Target, Maturase K: MINLCDISHFNLSGDGEQTSSIEHLILDNIRINLYHIYSIAPVLRTLDTIIDPYSVNHIKHNFPPEYLSKLSIKFFGHFNLSTMKQLLREITRLVHLTIVAYDIYNDIIDGFAWERILANIITFKFLFSFHESTWTQEPIELESFRTPFWLENKHWYIKYDRCTVSGFLLLYSIPYFNNTYPWVHIKGPIITKSTGPDIFSLSNINHLNVNYESPINTEILCRFTNLQRLEESLYRKERLFIDSRYCSLY

Starting nanobody, numbered sequentially rather than by an antibody scheme: QWQLVESGGGLVQAGGSLRLSCTASGFTASPYKNAWYRQTAGNEREWVAFIHKDGSINYAKSVKGRFTISRDNAKNTVYLQMNSLKPEDTAVYYCATLVLDEELFGFRLYWGQGTPVTVSS

Modelled complex:
């Protein structure tokens, strides 16, 4: 597995048919044109990257690597369900999918629509963040995620958190999988709903990344019942263990 | 550091108008979204208006048609023009800025100190 912060590792000049033999690629902190990766890594099996939604909607030059089976993508904004369907249908061997997205449009929160897209997916994990101002219906209904497909065939359960002060909403798979919580710095009570057993939804996380420059919402931290460590990002190496005095259990 | 300063609040008669301003100082990351919120006595803070990075705008139902959000990027200032004010608009008004934290793939929400608005009948 290769973890690259940029594409300079490929160092292709266009003076020939040079491609990489890389099978496993992780790109941190870099937004890339996804189809460029496809062209230079034809034997890629796993990809973890941040994408620019514009590059998916606008330019389509290359087909996915034939054996790409695991995709983890993160993005901000402007991704609708139609674009997601188009992206995923080209990856015919995909079985493991992770999506972390902010500022999504409301069409992506339709569990019925996802069923055809996810039919062949074995592992699906997601974290979708949005604001209640971007949708037309209140309250949020999870019923489209309670079909036999979701609950009985796949055993995929989801949770929805609403920050009542800010109006921000988070829809995510349980158990929680991310090492961040997008609104850990947003004050106010959290109202939650779930399609499945809640007892372990956040308890599997013992380490979160936060930004210490901003006040931390202790109500959010207390929901992570096994949280032991808060850490700032890698180049700000300040570290803390959770003190139970931050939670209402005092 | 990041500071958001609201101005323009005060006492106004029902049917009147006020213009709130919010000026950002400190740093540098472009706002992803700008917003106005308000908090009436005894209630939670509620959103009033958003202006998104792409320039699109959303209003809460209770203020649509009466309030207008705008932004002057050159002055790092966001405005809320409030017309046809009603006594139920009485609240502390807060500006807010949403900034992407690309390192954490998350968000930071910055609040101003609030500016009180009282609408008398």
């Amino acid at each position: 597995m290769i973890n690259l912060c940029d594409i300079s590792h490929f160092n292709l000049s266009g003076d020939g048919e040079q491609t990489s033999s890389i099978e496993h690629l992780i790109l941190d902190n870099i937004r890339i044109n996804l189809y460029h990766i496809y062209s230079i890594a034809p034997v890629l099996r796993t990809l973890d990257t941040i994408i620019d939604p514009y590059s998916v909607n606008h330019i389509k030059h290359n087909f996915p690597p034939e054996y790409l089976s695991k995709l983890s993508i993160k993005f901000f904004g402007h991704f609708n369900l139609s674009t997601m369907k188009q992206l995923l249908r080209e990856i015919t061997r995909l079985v493991h999918l992770t999506i972390v997205a902010y500022d999504i449009y409301n069409d992506i929160i339709d569990g019925f629509a996802w069923e055809r897209i996810l039919a062949n997916i074995i592992t699906f994990k997601f974290l979708f963040s949005f604001h209640e101002s971007t949708w037309t219906q209140e309250p949020i209904e999870l019923e489209s995620f309670r079909t036999p497909f979701w609950l009985e065939n796949k055993h995929w359960y989801i949770k929805y958190d609403r920050c009542t002060v800010s109006g921000f909403l988070l829809l995510y798979s349980i158990p929680y999988f991310n090492n961040t919580y997008p609104w850990v710095h947003i004050k106010g009570p959290i109202i939650t709903k779930s399609t499945g057993p809640d007892i372990f939804s956040l308890s599997n996380i013992n380490h979160l990344n936060v930004n210490y420059e901003s006040p931390i919402n202790t109500e959010i931290l207390c929901r992570f019942t096994n949280l032991q460590r808060l850490e700032e990002s890698l180049y700000r190496k300040e570290r803390l263990f959770i003190d139970s005095r931050y939670c209402s259990l005092y | 550091q990041w500071q958001l300063v609201e101005s323009g609040g005060g006492l106004v008669q029902a049917g009147g108008s006020l213009r709130l301003s919010c000026t950002a100082s400190g740093f540098t990351a472009s706002p992803y979204k700008n917003a106005w919120y308000r908090q009436t006595a005894g209630n939670e803070r509620e959103w009033v208006a958003f202006i998104h990075k792409d320039g699109s705008i959303n209003y809460a139902k209770s203020v649509k048609g009466r309030f207008t959000i705008s932004r002057d990027n050159a002055k790092n200032t966001v405005y809320l023009q409030m017309n046809s004010l009603k006594p139920e608009d009485t609240a502390v008004y807060y500006c807010a800025t949403l900034v992407l934290d690309e390192e954490l793939f998350g968000f930071r929400l910055y609040w101003g100190q609030g500016t009180p608005v009282t609408v008398s009948s």

All structures and binding changes here are computed predictions, not laboratory measurements.

## Round 1

Will F107→M/L109→Y, both in CDR3, let the binder engage the target more strongly?

Prediction: No, less strongly. In the starting design, binder F107 rests against target F76, Y102 and P182 and shares a backbone hydrogen bond with P182, while binder L109 touches target I186. The variant cannot be placed reliably. Losing one ring and adding another may spoil this largely nonpolar fit, but neither substitution can be blamed alone.

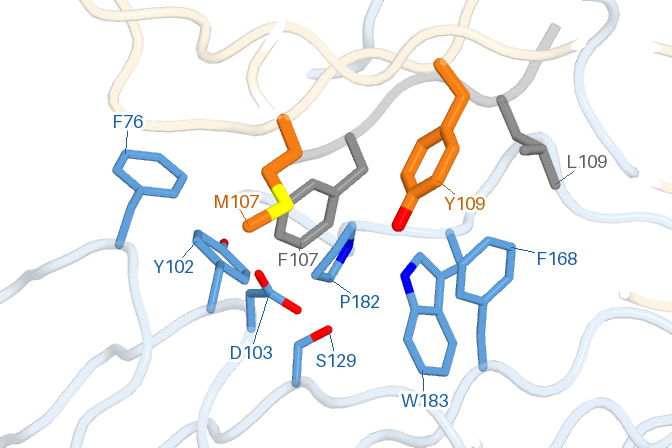
F107→M/L109→Y near target F76, Y102 and P182, with old side chains gray, new ones orange and target residues blue. Dashes in these pictures mark polar contacts in a single prediction; only those that persist from model to model count as bonds in the text.

## Round 2

Does the Y32→I/E103→R/F107→L variant show enhanced affinity over the starting design?

Prediction: No, greatly diminished. Binder Y32, in CDR1, hydrogen-bonds to target D103, which an isoleucine side chain cannot do. Binder E103 only grazes target S233, so its charge reversal has little contact to disrupt, whereas leucine removes the well-packed ring at binder position 107. No trustworthy complex emerges to show which matters most.

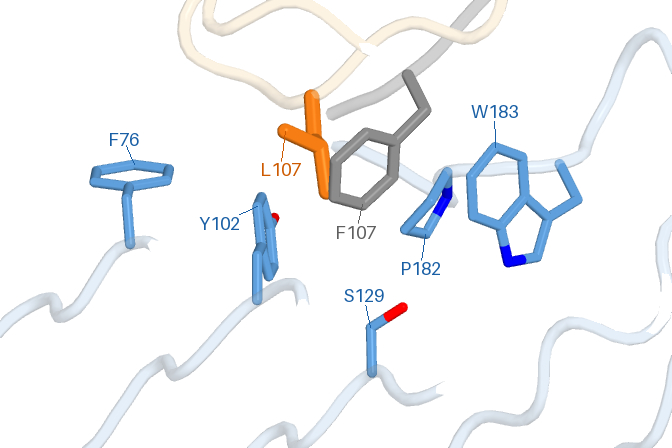
F107→L beside target F76, Y102, P182 and W183.

## Round 3

Does Y32→I/F107→L do anything to binding at all?

Prediction: Yes, it weakens it sharply. Keeping binder E103 restores no dependable structure, so the loss does not require the charge reversal. Suspicion falls on the missing tyrosine beside target D103, the missing ring beside target F76 and Y102, or both.

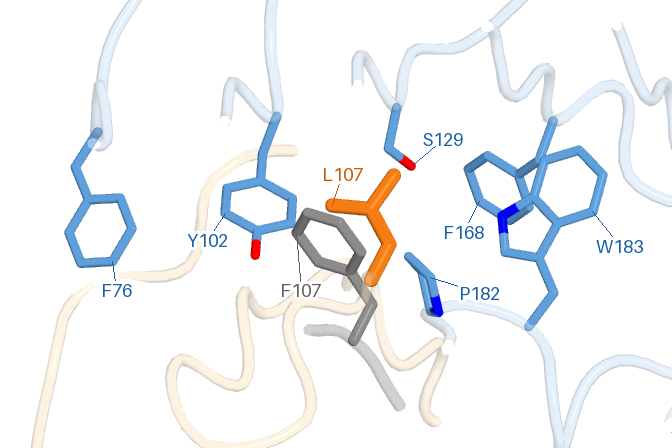
F107→L with target F76, Y102, F168 and P182.

## Round 4

Will Y32→Q/L98→E give the binder a stronger hold on the target?

Prediction: No, a much weaker one. Glutamine can form hydrogen bonds but lacks the ring that binder Y32 lays against target D103. Binder L98, in CDR3, contacts target F168, and placing a carboxylate against that nonpolar ring is probably costly. Both explanations are inferences, since the variant's position on the target is uncertain.

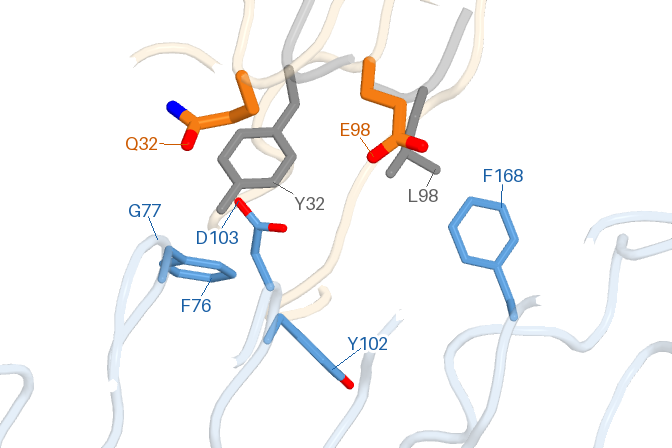
Y32→Q/L98→E near target Y102, D103 and F168.

## Round 5

Does F50→Y/L98→R enhance affinity over the best design so far?

Prediction: No, affinity is greatly diminished. Binder F50, in CDR2, lies against target H131, where an added hydroxyl may not fit. Arginine at binder position 98 brings a positive charge toward target F168. No reliable new contacts are available, but charges of both signs have now accompanied large losses, hinting that this site prefers a nonpolar group. Neither was tried alone.

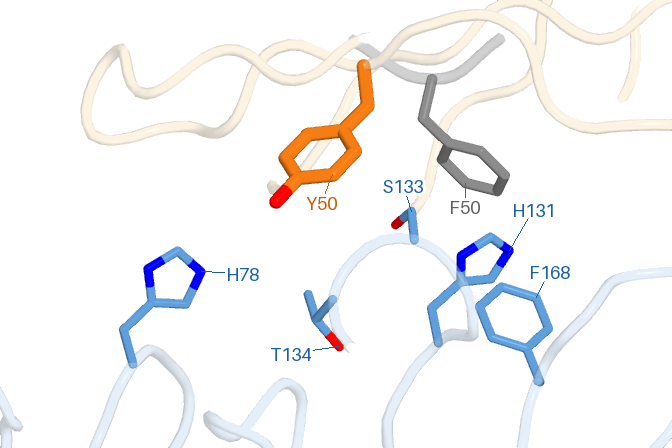
F50→Y beside target H131, S133 and F168.

## Round 6

Does F105→E have any effect on binding?

Prediction: Yes, it weakens it. Binder F105, in CDR3, covers target K74, F75, F76 and V100. Glutamate gives up that broad hydrophobic surface, a likely reason for the loss. It could in principle pair with target K74, but the variant settles into no convincing arrangement that would show this.

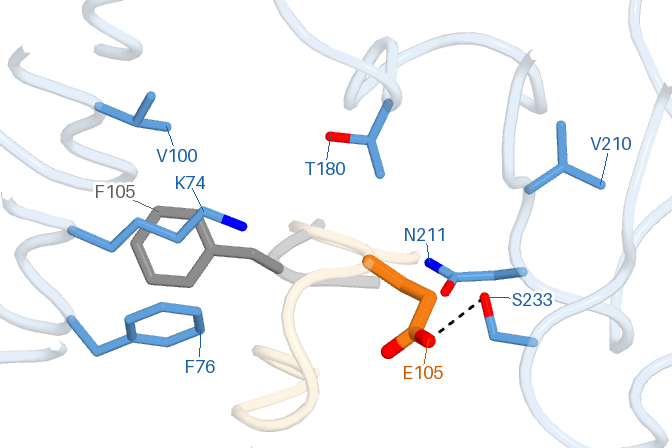
F105→E near target K74, F76 and V100.

## Round 7

Will N58→E/D101→S let the binder engage more strongly?

Prediction: No, less strongly. Binder N58, in CDR2, touches target S133, and binder D101, in CDR3, hydrogen-bonds to target N211. Glutamate adds length and charge at the first site, while serine may be too short to keep the bond at the second. Without a credible model of the complex, the cause stays open.

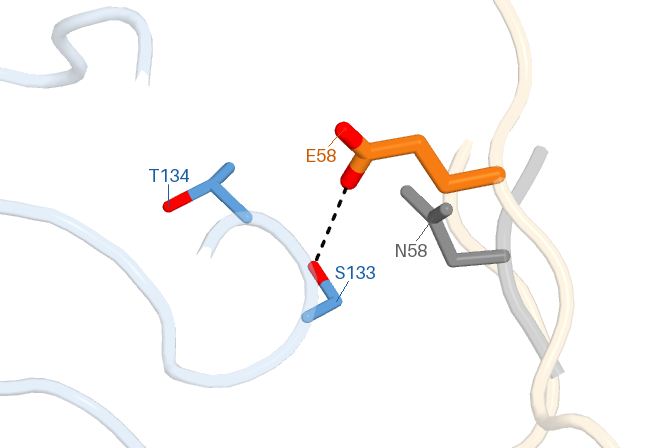
N58→E beside target S133 and T134.

## Round 8

Does the E103→R/F107→L variant show enhanced affinity over the best design so far?

Prediction: No, comparable, so the starting design stays. Binder R103 now reaches target L234. Binder L107 keeps the packing against target F76 and Y102, though it loses the contacts with P182, so leucine appears to be an adequate hydrophobic replacement here. This variant differs from that of round 2 only by retaining binder Y32, which points to Y32→I as the source of that large loss.

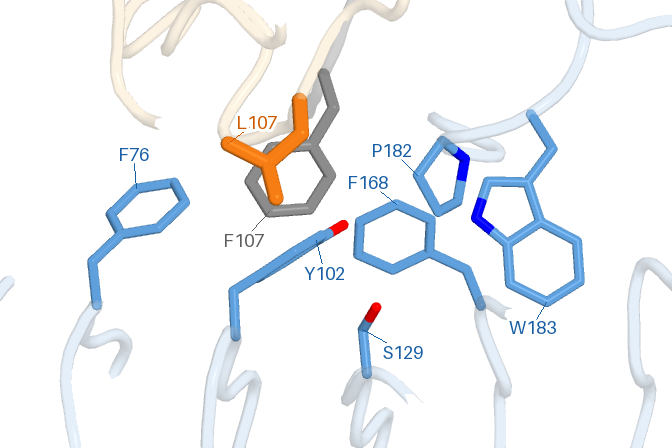
F107→L among target F76, Y102, P182 and W183.

## Round 9

Does F105→E/G106→Q, at neighboring CDR3 positions, change binding at all?

Prediction: Yes, it strengthens it greatly, and both substitutions are carried forward. Binder E105 forms a salt bridge with target K74 and a hydrogen bond with Y102. Where binder G106 scarcely met the target, Q106 hydrogen-bonds to target T180, H185 and the backbone of N209, and lies against V184. Elsewhere, binder E102 gains contact with target F76 and binder R108 bonds to target S214, while binder L104 loses some packing.

Since F105→E alone was unfavorable, adding G106→Q makes the difference. Glutamine may anchor the loop so that the glutamate can reach its partners.

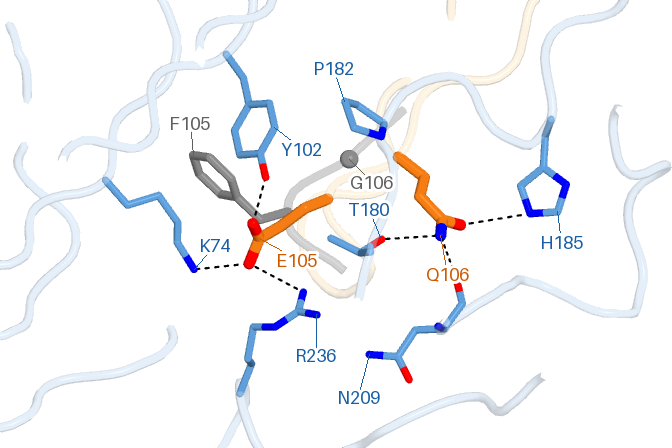
F105→E/G106→Q with target K74, Y102, T180, H185 and N209.

## Round 10

Will H52→I/Q106→V/R108→E tighten the binder's hold on the target?

Prediction: No, it loosens it considerably. In the best design so far, binder H52 in CDR2 touches target Y105. Valine cannot reproduce the side-chain hydrogen bonds of binder Q106, and glutamate reverses the charge of binder R108, which bonds to target S214, next to the acidic E213. Lost bonds and repulsion are plausible causes, but the variant has no dependable placement from which to judge them.

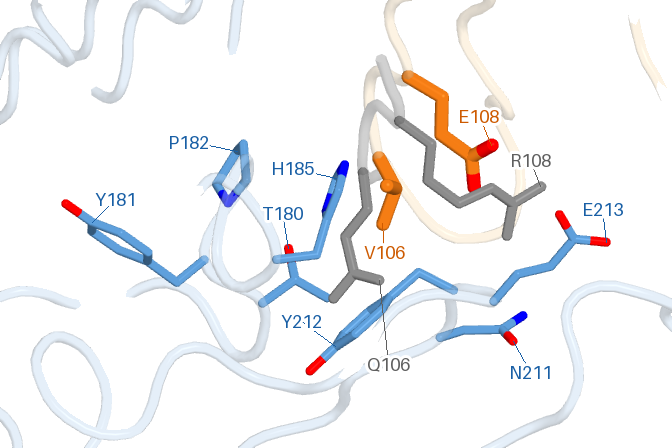
Q106→V/R108→E near target T180, H185, N211 and E213.

## Round 11

Does N58→S/L104→G/E105→R enhance affinity over the best design so far?

Prediction: No, affinity falls steeply. Arginine replaces the salt-bridge partner of target K74 with a like charge. Glycine removes the binder L104 side chain from target N211 and may make the loop floppier, while serine shortens the binder residue touching target S133. Any of these could contribute, and the bound arrangement is too uncertain to tell.

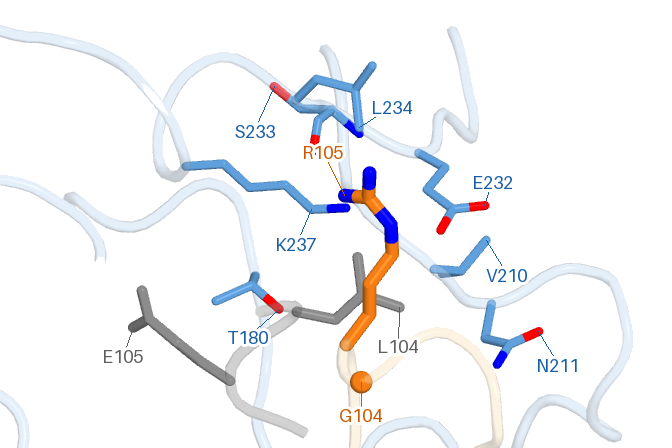
L104→G/E105→R, with the variant overlaid on the earlier design's pose, near target T180, V210 and N211.

## Round 12

Does K33→W/L104→I make any difference to binding?

Prediction: Yes, it weakens it severely. Binder K33, in CDR1, forms a salt bridge with target D103, which tryptophan trades for contact with target F168. Binder I104 still touches target N211, but binder positions 104 and 106 both lose their hydrogen bonds to target T180. A new bond from binder H52 to target D103 apparently cannot compensate. The lost polar links probably explain the result, though the two substitutions are not separated.

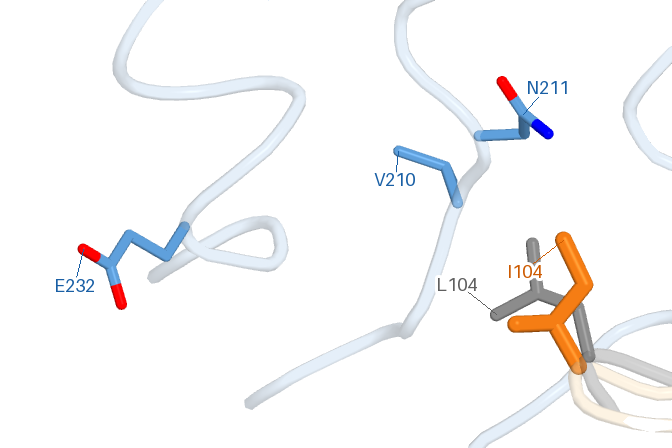
L104→I beside target V210, N211 and E232.

## Round 13

Will F107→L/R108→Y/L109→V let the binder engage the target more strongly?

Prediction: Yes, more strongly, and all three substitutions are kept. Binder L107 retains the backbone bond to target P182 while its packing shifts from target Y102, P182 and W183 to F168 and I186. Binder Y108 replaces arginine's bond to target S214 with one to N211 and rests against H185 and S214. Binder V109 keeps target F168 but leaves I186.

Nearby, binder Q106 exchanges its bonds to target H185 and N209 for one to the Y181 backbone, and in CDR2 binder D54 meets target H78. The loop seems to fit better as a whole, and no single substitution can take the credit.

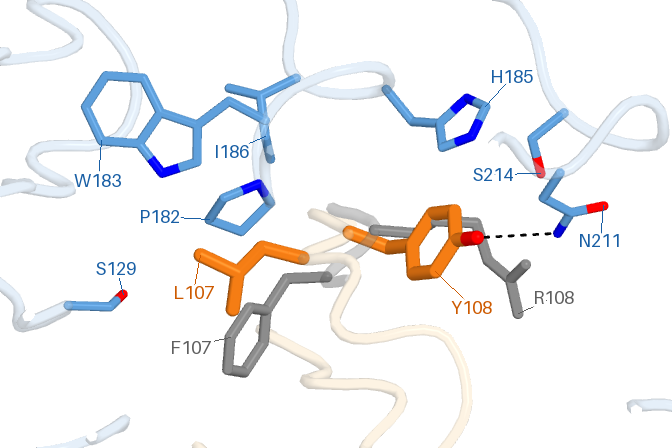
F107→L/R108→Y among target P182, H185, I186, N211 and S214.

## Round 14

Does the E105→Q variant show enhanced affinity over the best design so far?

Prediction: No, diminished, so glutamate stays. Binder Q105 still touches target K74 and Y102, with a backbone hydrogen bond to the latter, but the salt bridge to K74 and the contact with F76 disappear. The loss comes even though binder Q106 regains bonds to target H185 and N209. Because glutamine and glutamate are nearly the same size, the negative charge is probably what matters.

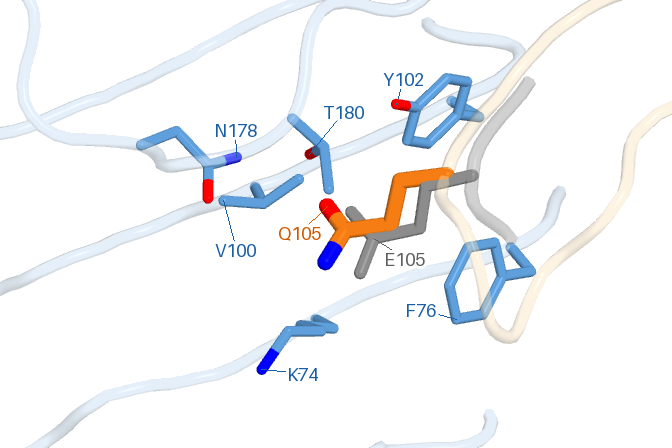
E105→Q beside target K74, F76 and Y102.

## Round 15

Does L98→A do anything to binding at all?

Prediction: Yes, it strengthens it, and the substitution is kept. Binder A98 still contacts target F168, while binder H52 gains a hydrogen bond to target S133 and binder framework residue W111 meets target S166. A smaller nonpolar side chain may let the surrounding surfaces settle closer. That would also fit the poor results of variants carrying the larger, charged glutamate or arginine here.

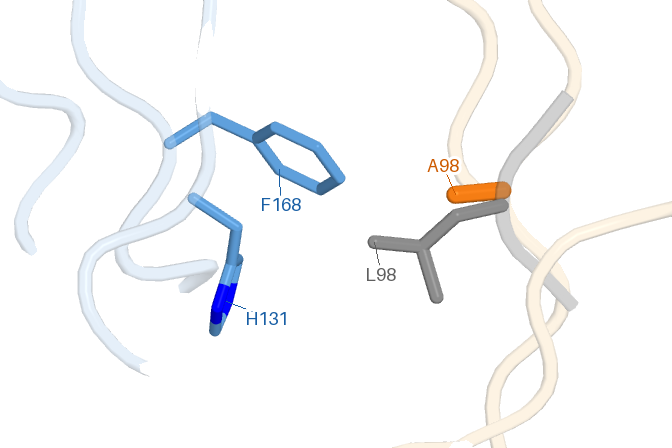
L98→A near target H131 and F168.

## The final design

The best design overall carries L98→A/F105→E/G106→Q/F107→L/R108→Y/L109→V, all in CDR3, and is predicted to bind far more strongly than the start.

Final sequence: QWQLVESGGGLVQAGGSLRLSCTASGFTASPYKNAWYRQTAGNEREWVAFIHKDGSINYAKSVKGRFTISRDNAKNTVYLQMNSLKPEDTAVYYCATAVLDEELEQLYVYWGQGTPVTVSS

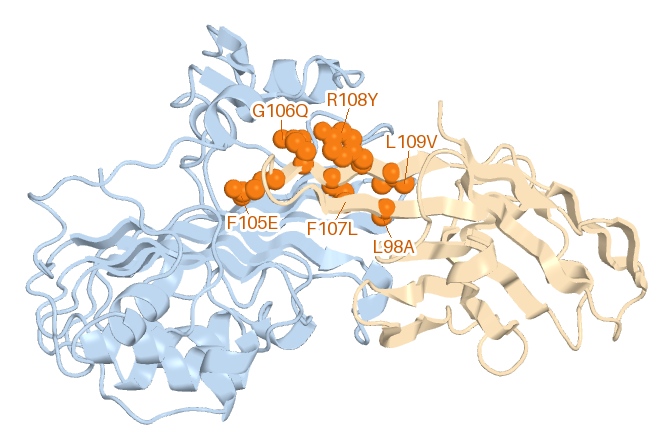
The whole final complex, with the target pale blue, the binder pale orange and side chains that differ from the start as orange spheres.

## What this target wants

The predictions favor a CDR3 that combines polar anchors with compact hydrophobic packing. Binder E105 supplies a negative charge for target K74, but helps only alongside binder Q106, which in the final model hydrogen-bonds to the target backbone at Y181 and V184. Around target F168 and I186, small or medium aliphatic side chains suit binder positions 98, 107 and 109. Binder Y108, introduced together with L107 and V109, offers a ring to target H185 and a hydrogen bond to N211.

Outside CDR3, the predictions favor keeping binder K33 opposite target D103 and retaining binder Y32, although the final contacts do not explain the tyrosine's importance. Binder Y37, R45, W47 and F50 cover target H131 to S133, V165 and S166, but their individual contributions are untested.

The clearest things to avoid in the binder are isoleucine at 32, neutralizing E105, and pairing E105 with glycine at 106. Combined substitutions also argue, less directly, against a charge at 98, tryptophan at 33, arginine at 105, valine at 106 and glutamate at 108.